The site on this ABM domain-containing protein from Alphaproteobacteria posed a problem in mixed chemistry. A helical face carrying both charges and small, exposed residues lay beside a strand with backbone groups free to hydrogen-bond, so a nanobody had to cover nonpolar surface while accommodating the polar groups around it. All structures and binding outcomes here were computed predictions, not measurements.

The target sequence: MAIMMISDVAGQSVEGYERVLETVQPHYADAQGFLMHSAHATEGGWRIVEVWESREDAGRFFAQHVAPNLPKGIQPKARFESLHTLVRR

The starting nanobody: EVQLVESGGGLVQAGGSLRLSCAASGFISSILMMTWYRQAPGKEREWVAAISSSGRTWYADSVKGRFTISRDNSKNTVYLQMNSLKPEDTAVYYCNVLDFGPDGYWTAYWGQGTQVTVSS

Predicted structure:
């Protein structure tokens, strides 16, 4: 059952997000369980919305590729919600 | 609030061994992932090894066969056994915990780091 990850990154800027994405984006193609990545600005920083096949797959990707590249002092806060339905183009 | 305390670092000759520990205190939820990173002076932070709540483990290619990650669930402690150490393993080693709380939120916590120095 697929899951949606909603990650709020307090204090992240557009430049910070793009820098992390530049490093991380090449790894999505081979990431176990990866389905979708999207992001947008919020009043307090940036919000990432991703879809994964499991929390463990998302956690592994975060540990391997995202966490090492986050700007100093940036600590994402994320939640997971089970998806009843996922329809893609 | 969660606090992480790393220990076990030090100075060792090439070919030697060290065992790092990271003890998590203050949290009561479900650890999703415990991870070791390292950062040498002037270098980017590097992912080293991870262990999940299910007991699965993963290693960076540079440490496979030499390092072993393990955890003691009863103590919320993760270990990194480092064997056949090389000068390029010299770094500050950081512990990270991804905690999944009962409120459905996921939080990452970092330790302060422990220095490992491998002399040739």

Numbering ran sequentially along each chain, with no antibody scheme. At the start, the binder's CDR2 surrounded the target's Glu56, and CDR1 and framework residues covered the helical stretch from Arg55 to Pro68. CDR3 lay along the target's strand from Lys77 to Phe80.

Following W106F, in CDR3, the binder was predicted to bind more strongly. The tryptophan had lain against the target's Met5, Gly59, Phe62, Ala78 and Phe80. Phenylalanine gave up Gly59 and Phe62 but kept the rest, including a backbone hydrogen bond to Ala78. I inferred that the indole was bulkier than this nonpolar patch needed. The mutant became the running best.

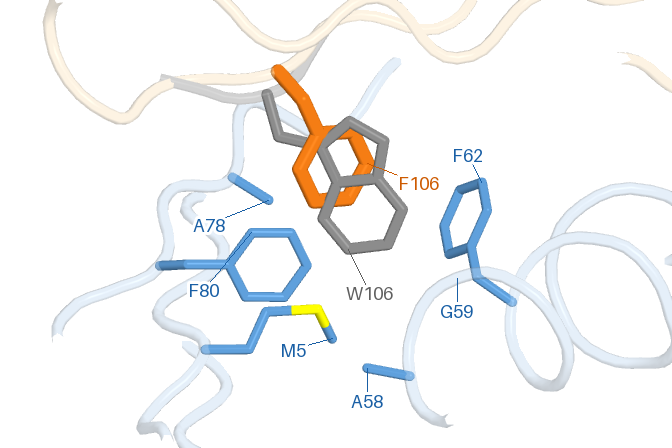
W106F, with the old side chain in gray, the new one in orange, and target residues including Met5, Phe62, Ala78 and Phe80 in blue. Throughout, dashed lines are the polar contacts of just the one model drawn; the discussion ignores those that don't recur across predictions.

With F100L applied, also in CDR3, predicted binding was maintained. Leucine touched the target's Arg55 and Phe80 just as the ring had, suggesting that aromaticity mattered little there. The running best kept Phe100.

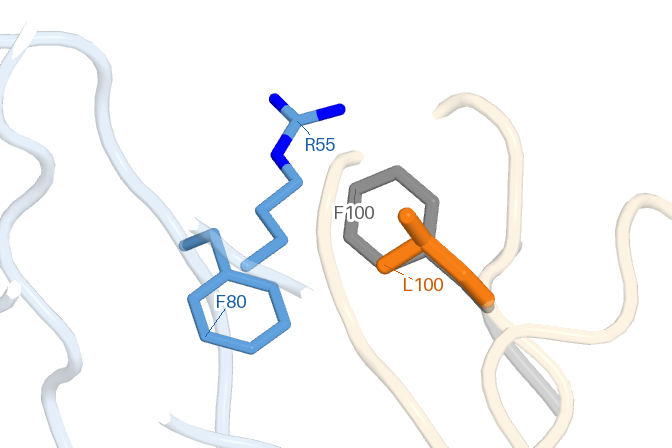
F100L beside the target's Arg55 and Phe80.

Benchmarked against the running best, the CDR3 double mutant Y105L/A108M ranked higher for predicted binding. Tyr105 had rested on the target's Lys77 and Arg79 and hydrogen-bonded to the latter, whereas leucine only grazed Ala78 and Arg79. Ala108 had made no lasting contact, but methionine reached the target's Phe62, and its backbone hydrogen-bonded to Gln75. The added nonpolar coverage was a plausible explanation, though neither swap was tested alone. Both were carried forward.

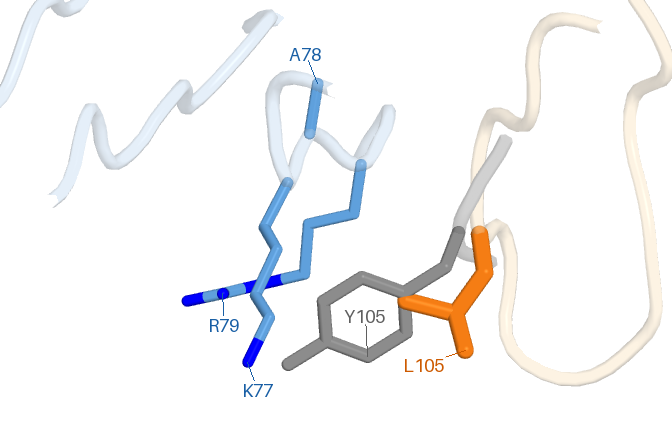
Y105L beside the target's Lys77, Ala78 and Arg79.

The S52M mutant, altered in CDR2, was expected to bind less avidly than the running best and was dropped. Serine's hydroxyl had hydrogen-bonded to the target's Glu56. Methionine lay against Glu56 and Arg60 without that bond, and the binder's Trp58 lost touch with Glu56. A long, greasy side chain was probably a poor substitute beside a carboxylate.

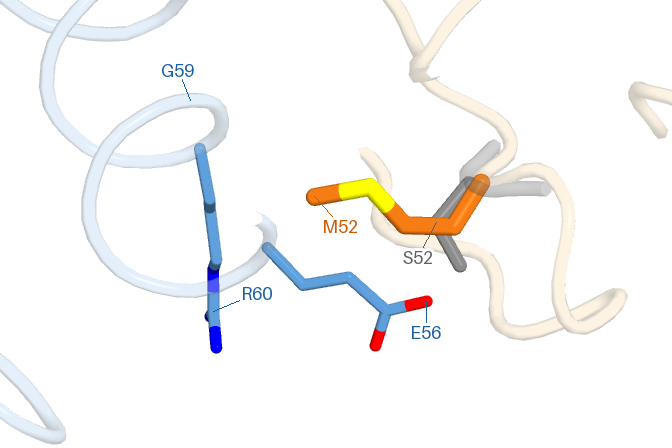
S52M near the target's Glu56, Gly59 and Arg60.

If I had to sum up the prediction for S52K with F106I, it would be much worse. Lysine formed a salt bridge with the target's Glu56, but the hydrogen bonds from the binder's Ser52 and Ser54 disappeared. Isoleucine held the target's Ala78 and Phe80 while losing Met5 and Phe62, and the backbone bond between the binder's Gly104 and Phe80 also went. With both loops disturbed, I could not divide the blame. Neither swap was kept.

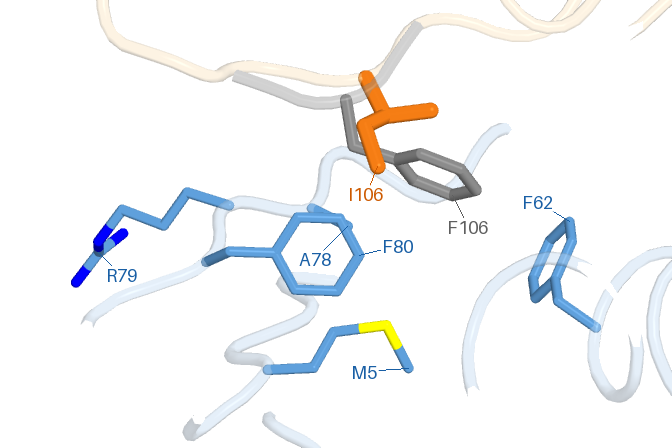
F106I among the target's Met5, Phe62, Ala78, Arg79 and Phe80.

Following F100L, now on the background carrying Leu105 and Met108, modelled binding was about as strong as before. Leucine retained the target's Phe80 and let go of Arg55, apparently at little cost. Phe100 again stayed.

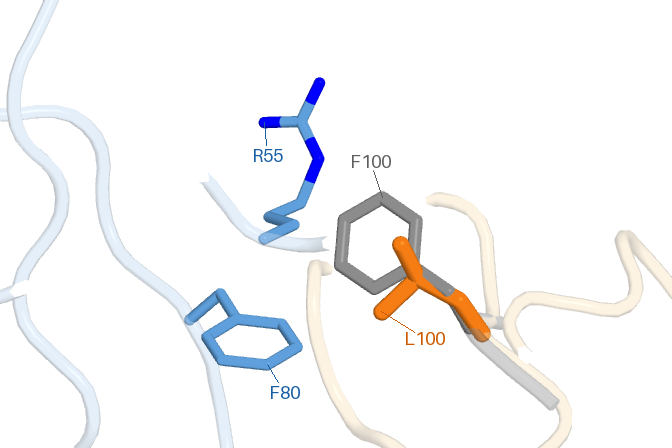
F100L with the target's Arg55 and Phe80.

With F106L applied, predicted binding was enhanced. Leucine kept the target's Ala78 and Phe80, along with the backbone bond to Ala78, but no longer reached Met5 or Phe62. The binder's Gly104 lost its bond to Phe80, and Phe100 left Arg55. In exchange, the binder's Thr107 settled on the target's Lys77, and Met108 on Ala67 and Gln75. The smaller residue may have let this stretch of CDR3 seat more closely. Isoleucine had made the same direct contacts, so its branching near the backbone or the accompanying S52K presumably accounted for the difference. This mutant became the running best.

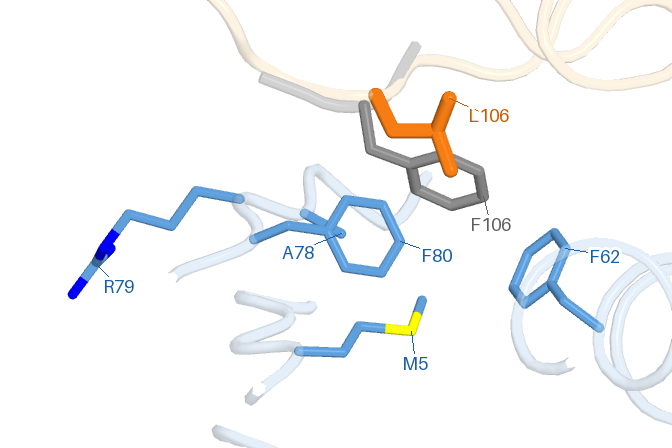
F106L among the target's Met5, Phe62, Ala78, Arg79 and Phe80.

Set against the running best, the I31D/W58Y mutant ranked lower for predicted binding and was discarded. In CDR1, Ile31 had no persistent target contact, and aspartate made a salt bridge to the target's Arg55. In CDR2, tyrosine replaced tryptophan's packing on the target's Glu56 with a hydrogen bond and stayed against Arg60. Both looked chemically reasonable, yet the binder's Leu32, Thr35 and Thr107 came away from Arg55, Ala63 and Lys77, respectively.

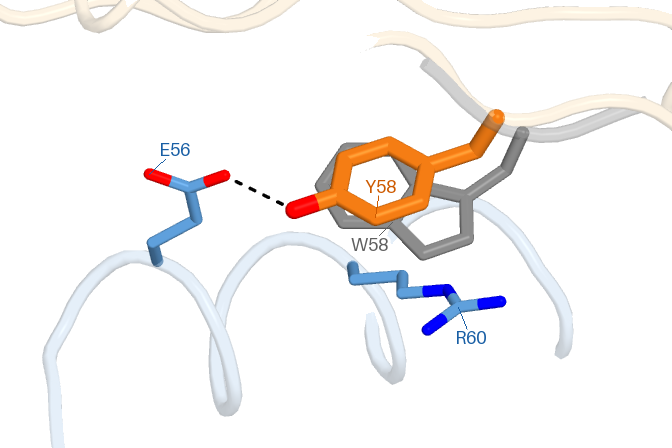
W58Y beside the target's Glu56 and Arg60.

The I31D single mutant was expected to bind less avidly than the running best. The salt bridge to the target's Arg55 formed again, and the binder's Leu32, Thr35 and Thr107 lost the same contacts. An exposed ion pair, competing with water, probably could not repay that packing. Ile31 was retained.

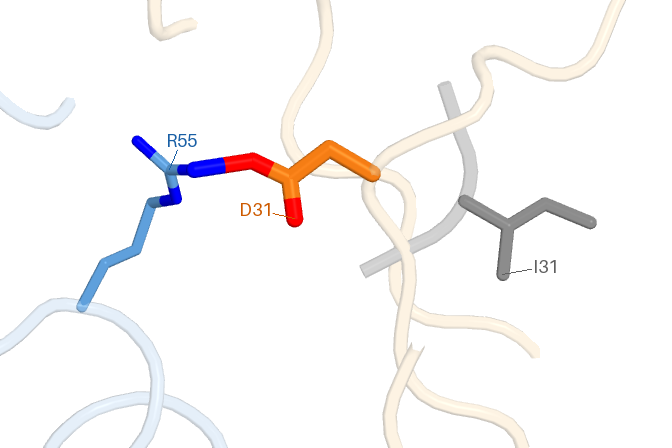
I31D near the target's Arg55, with the old binder laid onto the new pose.

In a word, the prediction for W58Y alone was neutral. Tyrosine again hydrogen-bonded to the target's Glu56 and covered Arg60, seemingly a fair trade for the larger ring, even though the binder's Thr35 left Ala63. That pointed to I31D as the liability in the earlier pair. The running best kept Trp58.

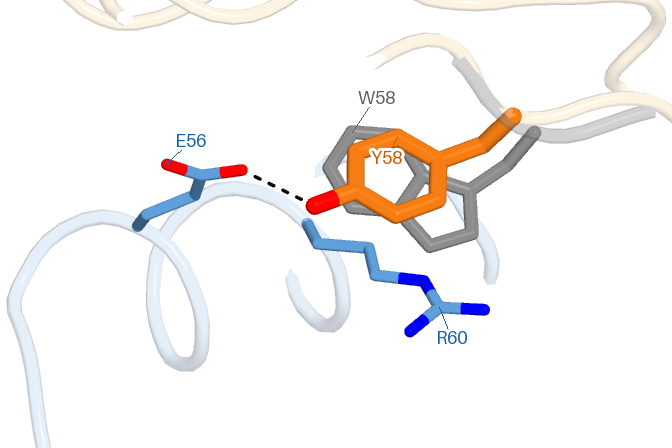
W58Y with the target's Glu56 and Arg60.

Following L105F, the binder was predicted to bind more weakly, so leucine stayed. In the running best, Leu105 lay against the target's Lys77 and Arg79, whose long side chains offer nonpolar stems. Phenylalanine touched only Arg79, while the binder's Thr107 lost Lys77 and Met108 lost Ala67. The rigid ring seemed to unsettle the neighboring part of the loop.

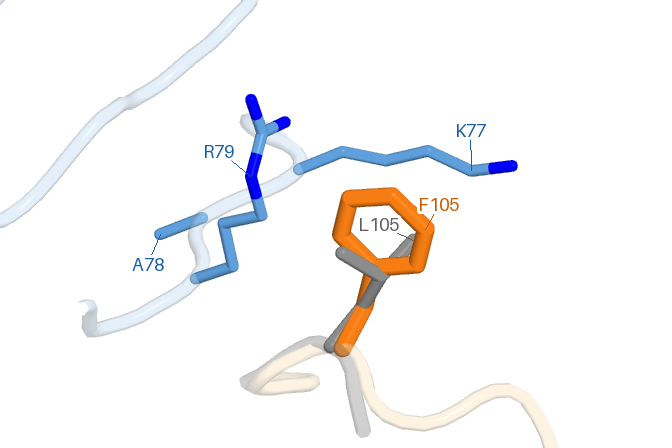
L105F beside the target's Lys77, Ala78 and Arg79.

With S54R applied in CDR2, modelled binding was essentially unchanged. Serine's hydrogen bond to the target's Glu56 vanished, and arginine scarcely brushed that residue despite its complementary charge. The bond thus appeared dispensable, but the swap brought no gain and was not adopted.

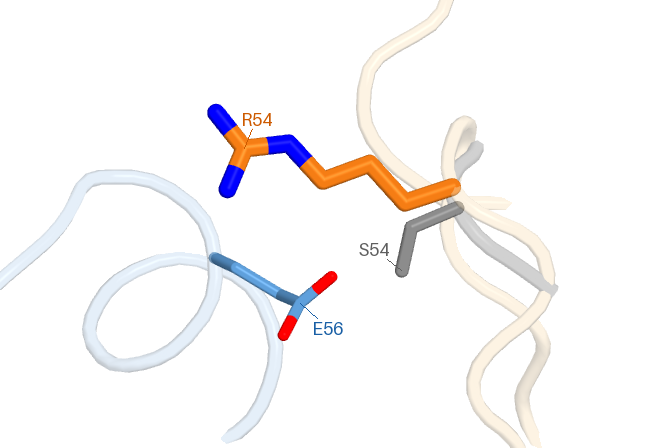
S54R near the target's Glu56.

Compared with the running best, the S52K single mutant ranked lower for predicted binding and was set aside. This time lysine lay against the target's Glu56 without a salt bridge. The hydrogen bonds from the binder's Ser52 and Ser54 were lost, as was the salt bridge from its Arg56. Taken with the methionine result, this suggested that position 52 needed a short polar side chain, and that longer ones crowded their neighbors off the carboxylate.

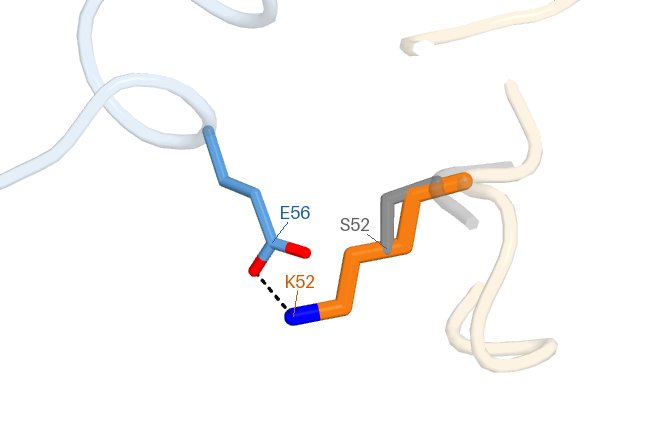
S52K beside the target's Glu56.

The W58E mutant was expected to bind much as the running best did. Glutamate gave up packing on the target's Glu56 and formed a salt bridge with Arg60. The binder's Arg56 lost its own bridge to Glu56, hydrogen-bonded to the target's Gln32 and came close to the like-charged Arg60. These gains and losses seemed to cancel, and Trp58 remained.

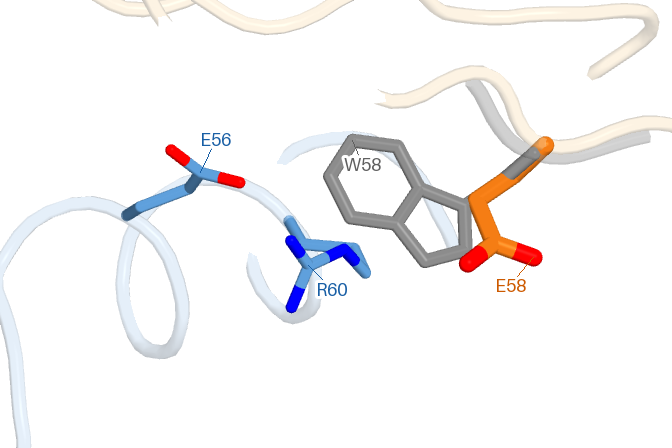
W58E with the target's Glu56 and Arg60.

My summary of the prediction for I31D with L106W would be far worse. Aspartate again paired with the target's Arg55 as the binder's Leu32 left it. Tryptophan regained the target's Met5, Gly59 and Phe62, but the binder's Leu98 lost Phe62. Because I31D alone had been less damaging, the indole probably added a penalty of its own, despite touching more of the target. Both swaps were rejected.

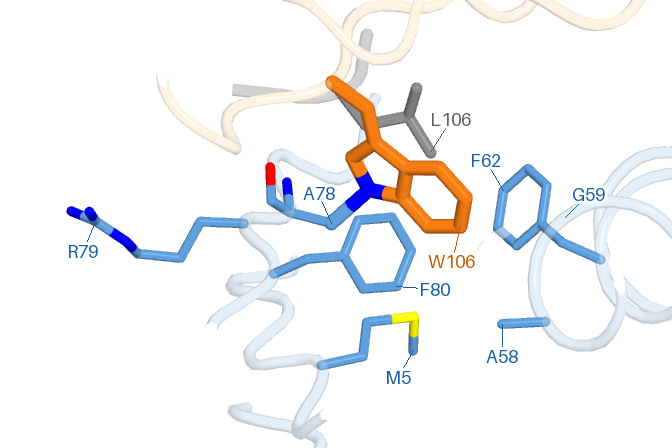
L106W among target residues including Met5, Gly59, Phe62, Ala78 and Phe80.

Following L98I, in CDR3, computed binding was weaker. Leucine had sat against the target's Gly59 and Phe62, whereas its isomer only skimmed these and Ala63. The binder's Met108 also withdrew from Ala67 and lost its packing on Gln75. Moving the branch toward the backbone presumably spoiled the fit against the helix, so Leu98 was kept.

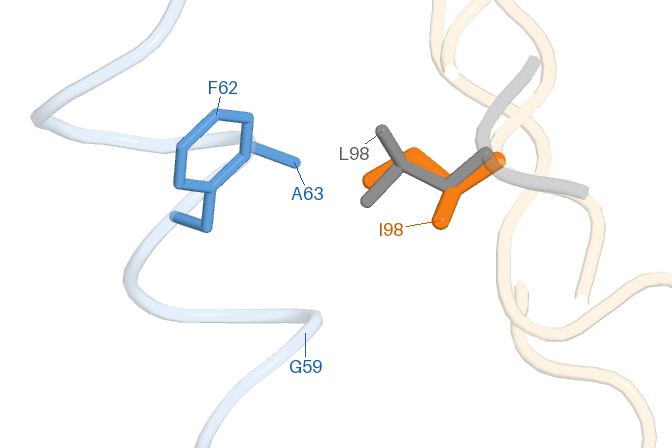
L98I near the target's Gly59, Phe62 and Ala63.

With S54Y and F100W applied together, predicted binding held about level. Tyrosine leaned on the target's Glu56 in place of serine's hydrogen bond, and tryptophan met Phe80 as phenylalanine had. The binder's Met108 traded Ala67 for Leu70, and Thr107 left Lys77. The result fitted the earlier tolerance at both positions, although opposing effects could not be excluded. Neither swap was carried forward.

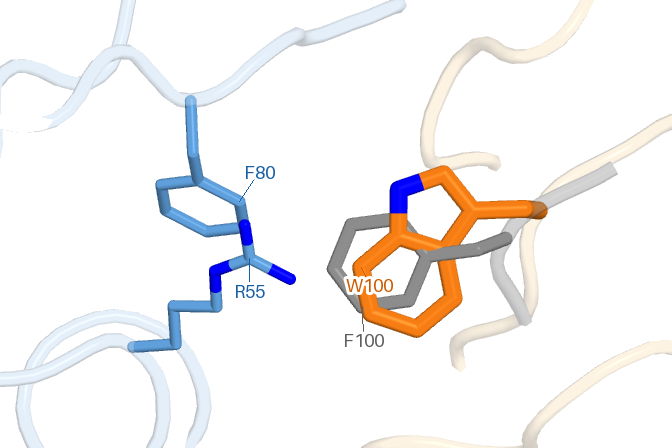
F100W beside the target's Arg55 and Phe80.

The overall best was the mutant obtained with F106L, which differed from the start by Y105L, W106L and A108M, all in CDR3. It ranked far above the starting nanobody for predicted binding, and its interface was modelled with confidence.

Its sequence: EVQLVESGGGLVQAGGSLRLSCAASGFISSILMMTWYRQAPGKEREWVAAISSSGRTWYADSVKGRFTISRDNSKNTVYLQMNSLKPEDTAVYYCNVLDFGPDGLLTMYWGQGTQVTVSS

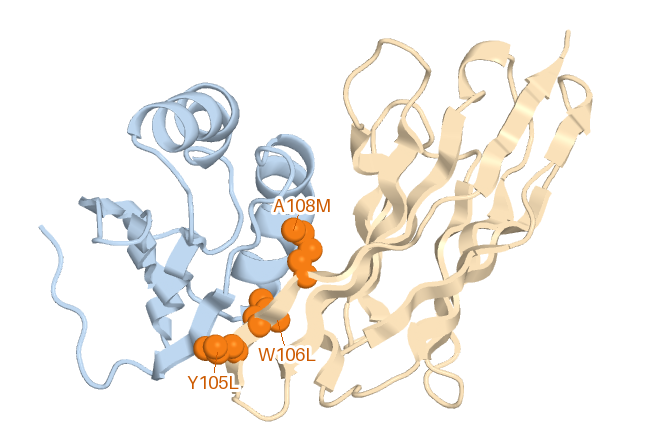
The whole final complex, with the target in pale blue, the binder in pale orange and the side chains that differ from the start as orange spheres.

For this target, the predictions favored flexible aliphatic side chains in the binder's CDR3. Leu106 covered the target's Ala78 and Phe80 while bonding to the strand backbone, and Leu98 fitted against Gly59 and Phe62. Leu105 on Lys77 and Arg79, and Met108 on Phe62, Ala67 and Gln75, were favored as a pair. In CDR2, the preference was for a small hydrogen-bond donor, Ser52, facing the target's Glu56. The binder's Met33, Tyr37 and Trp47 also covered the helix, but were never varied.

Binder positions 54, 58 and 100 tolerated the alternatives tried. The predictions argued against aromatic bulk at 106, phenylalanine at 105, isoleucine at 98, long side chains at 52 and aspartate at 31. No mutant that added a salt bridge improved predicted binding, so a good nonpolar fit that left neighboring contacts in place appeared the better thing to design for.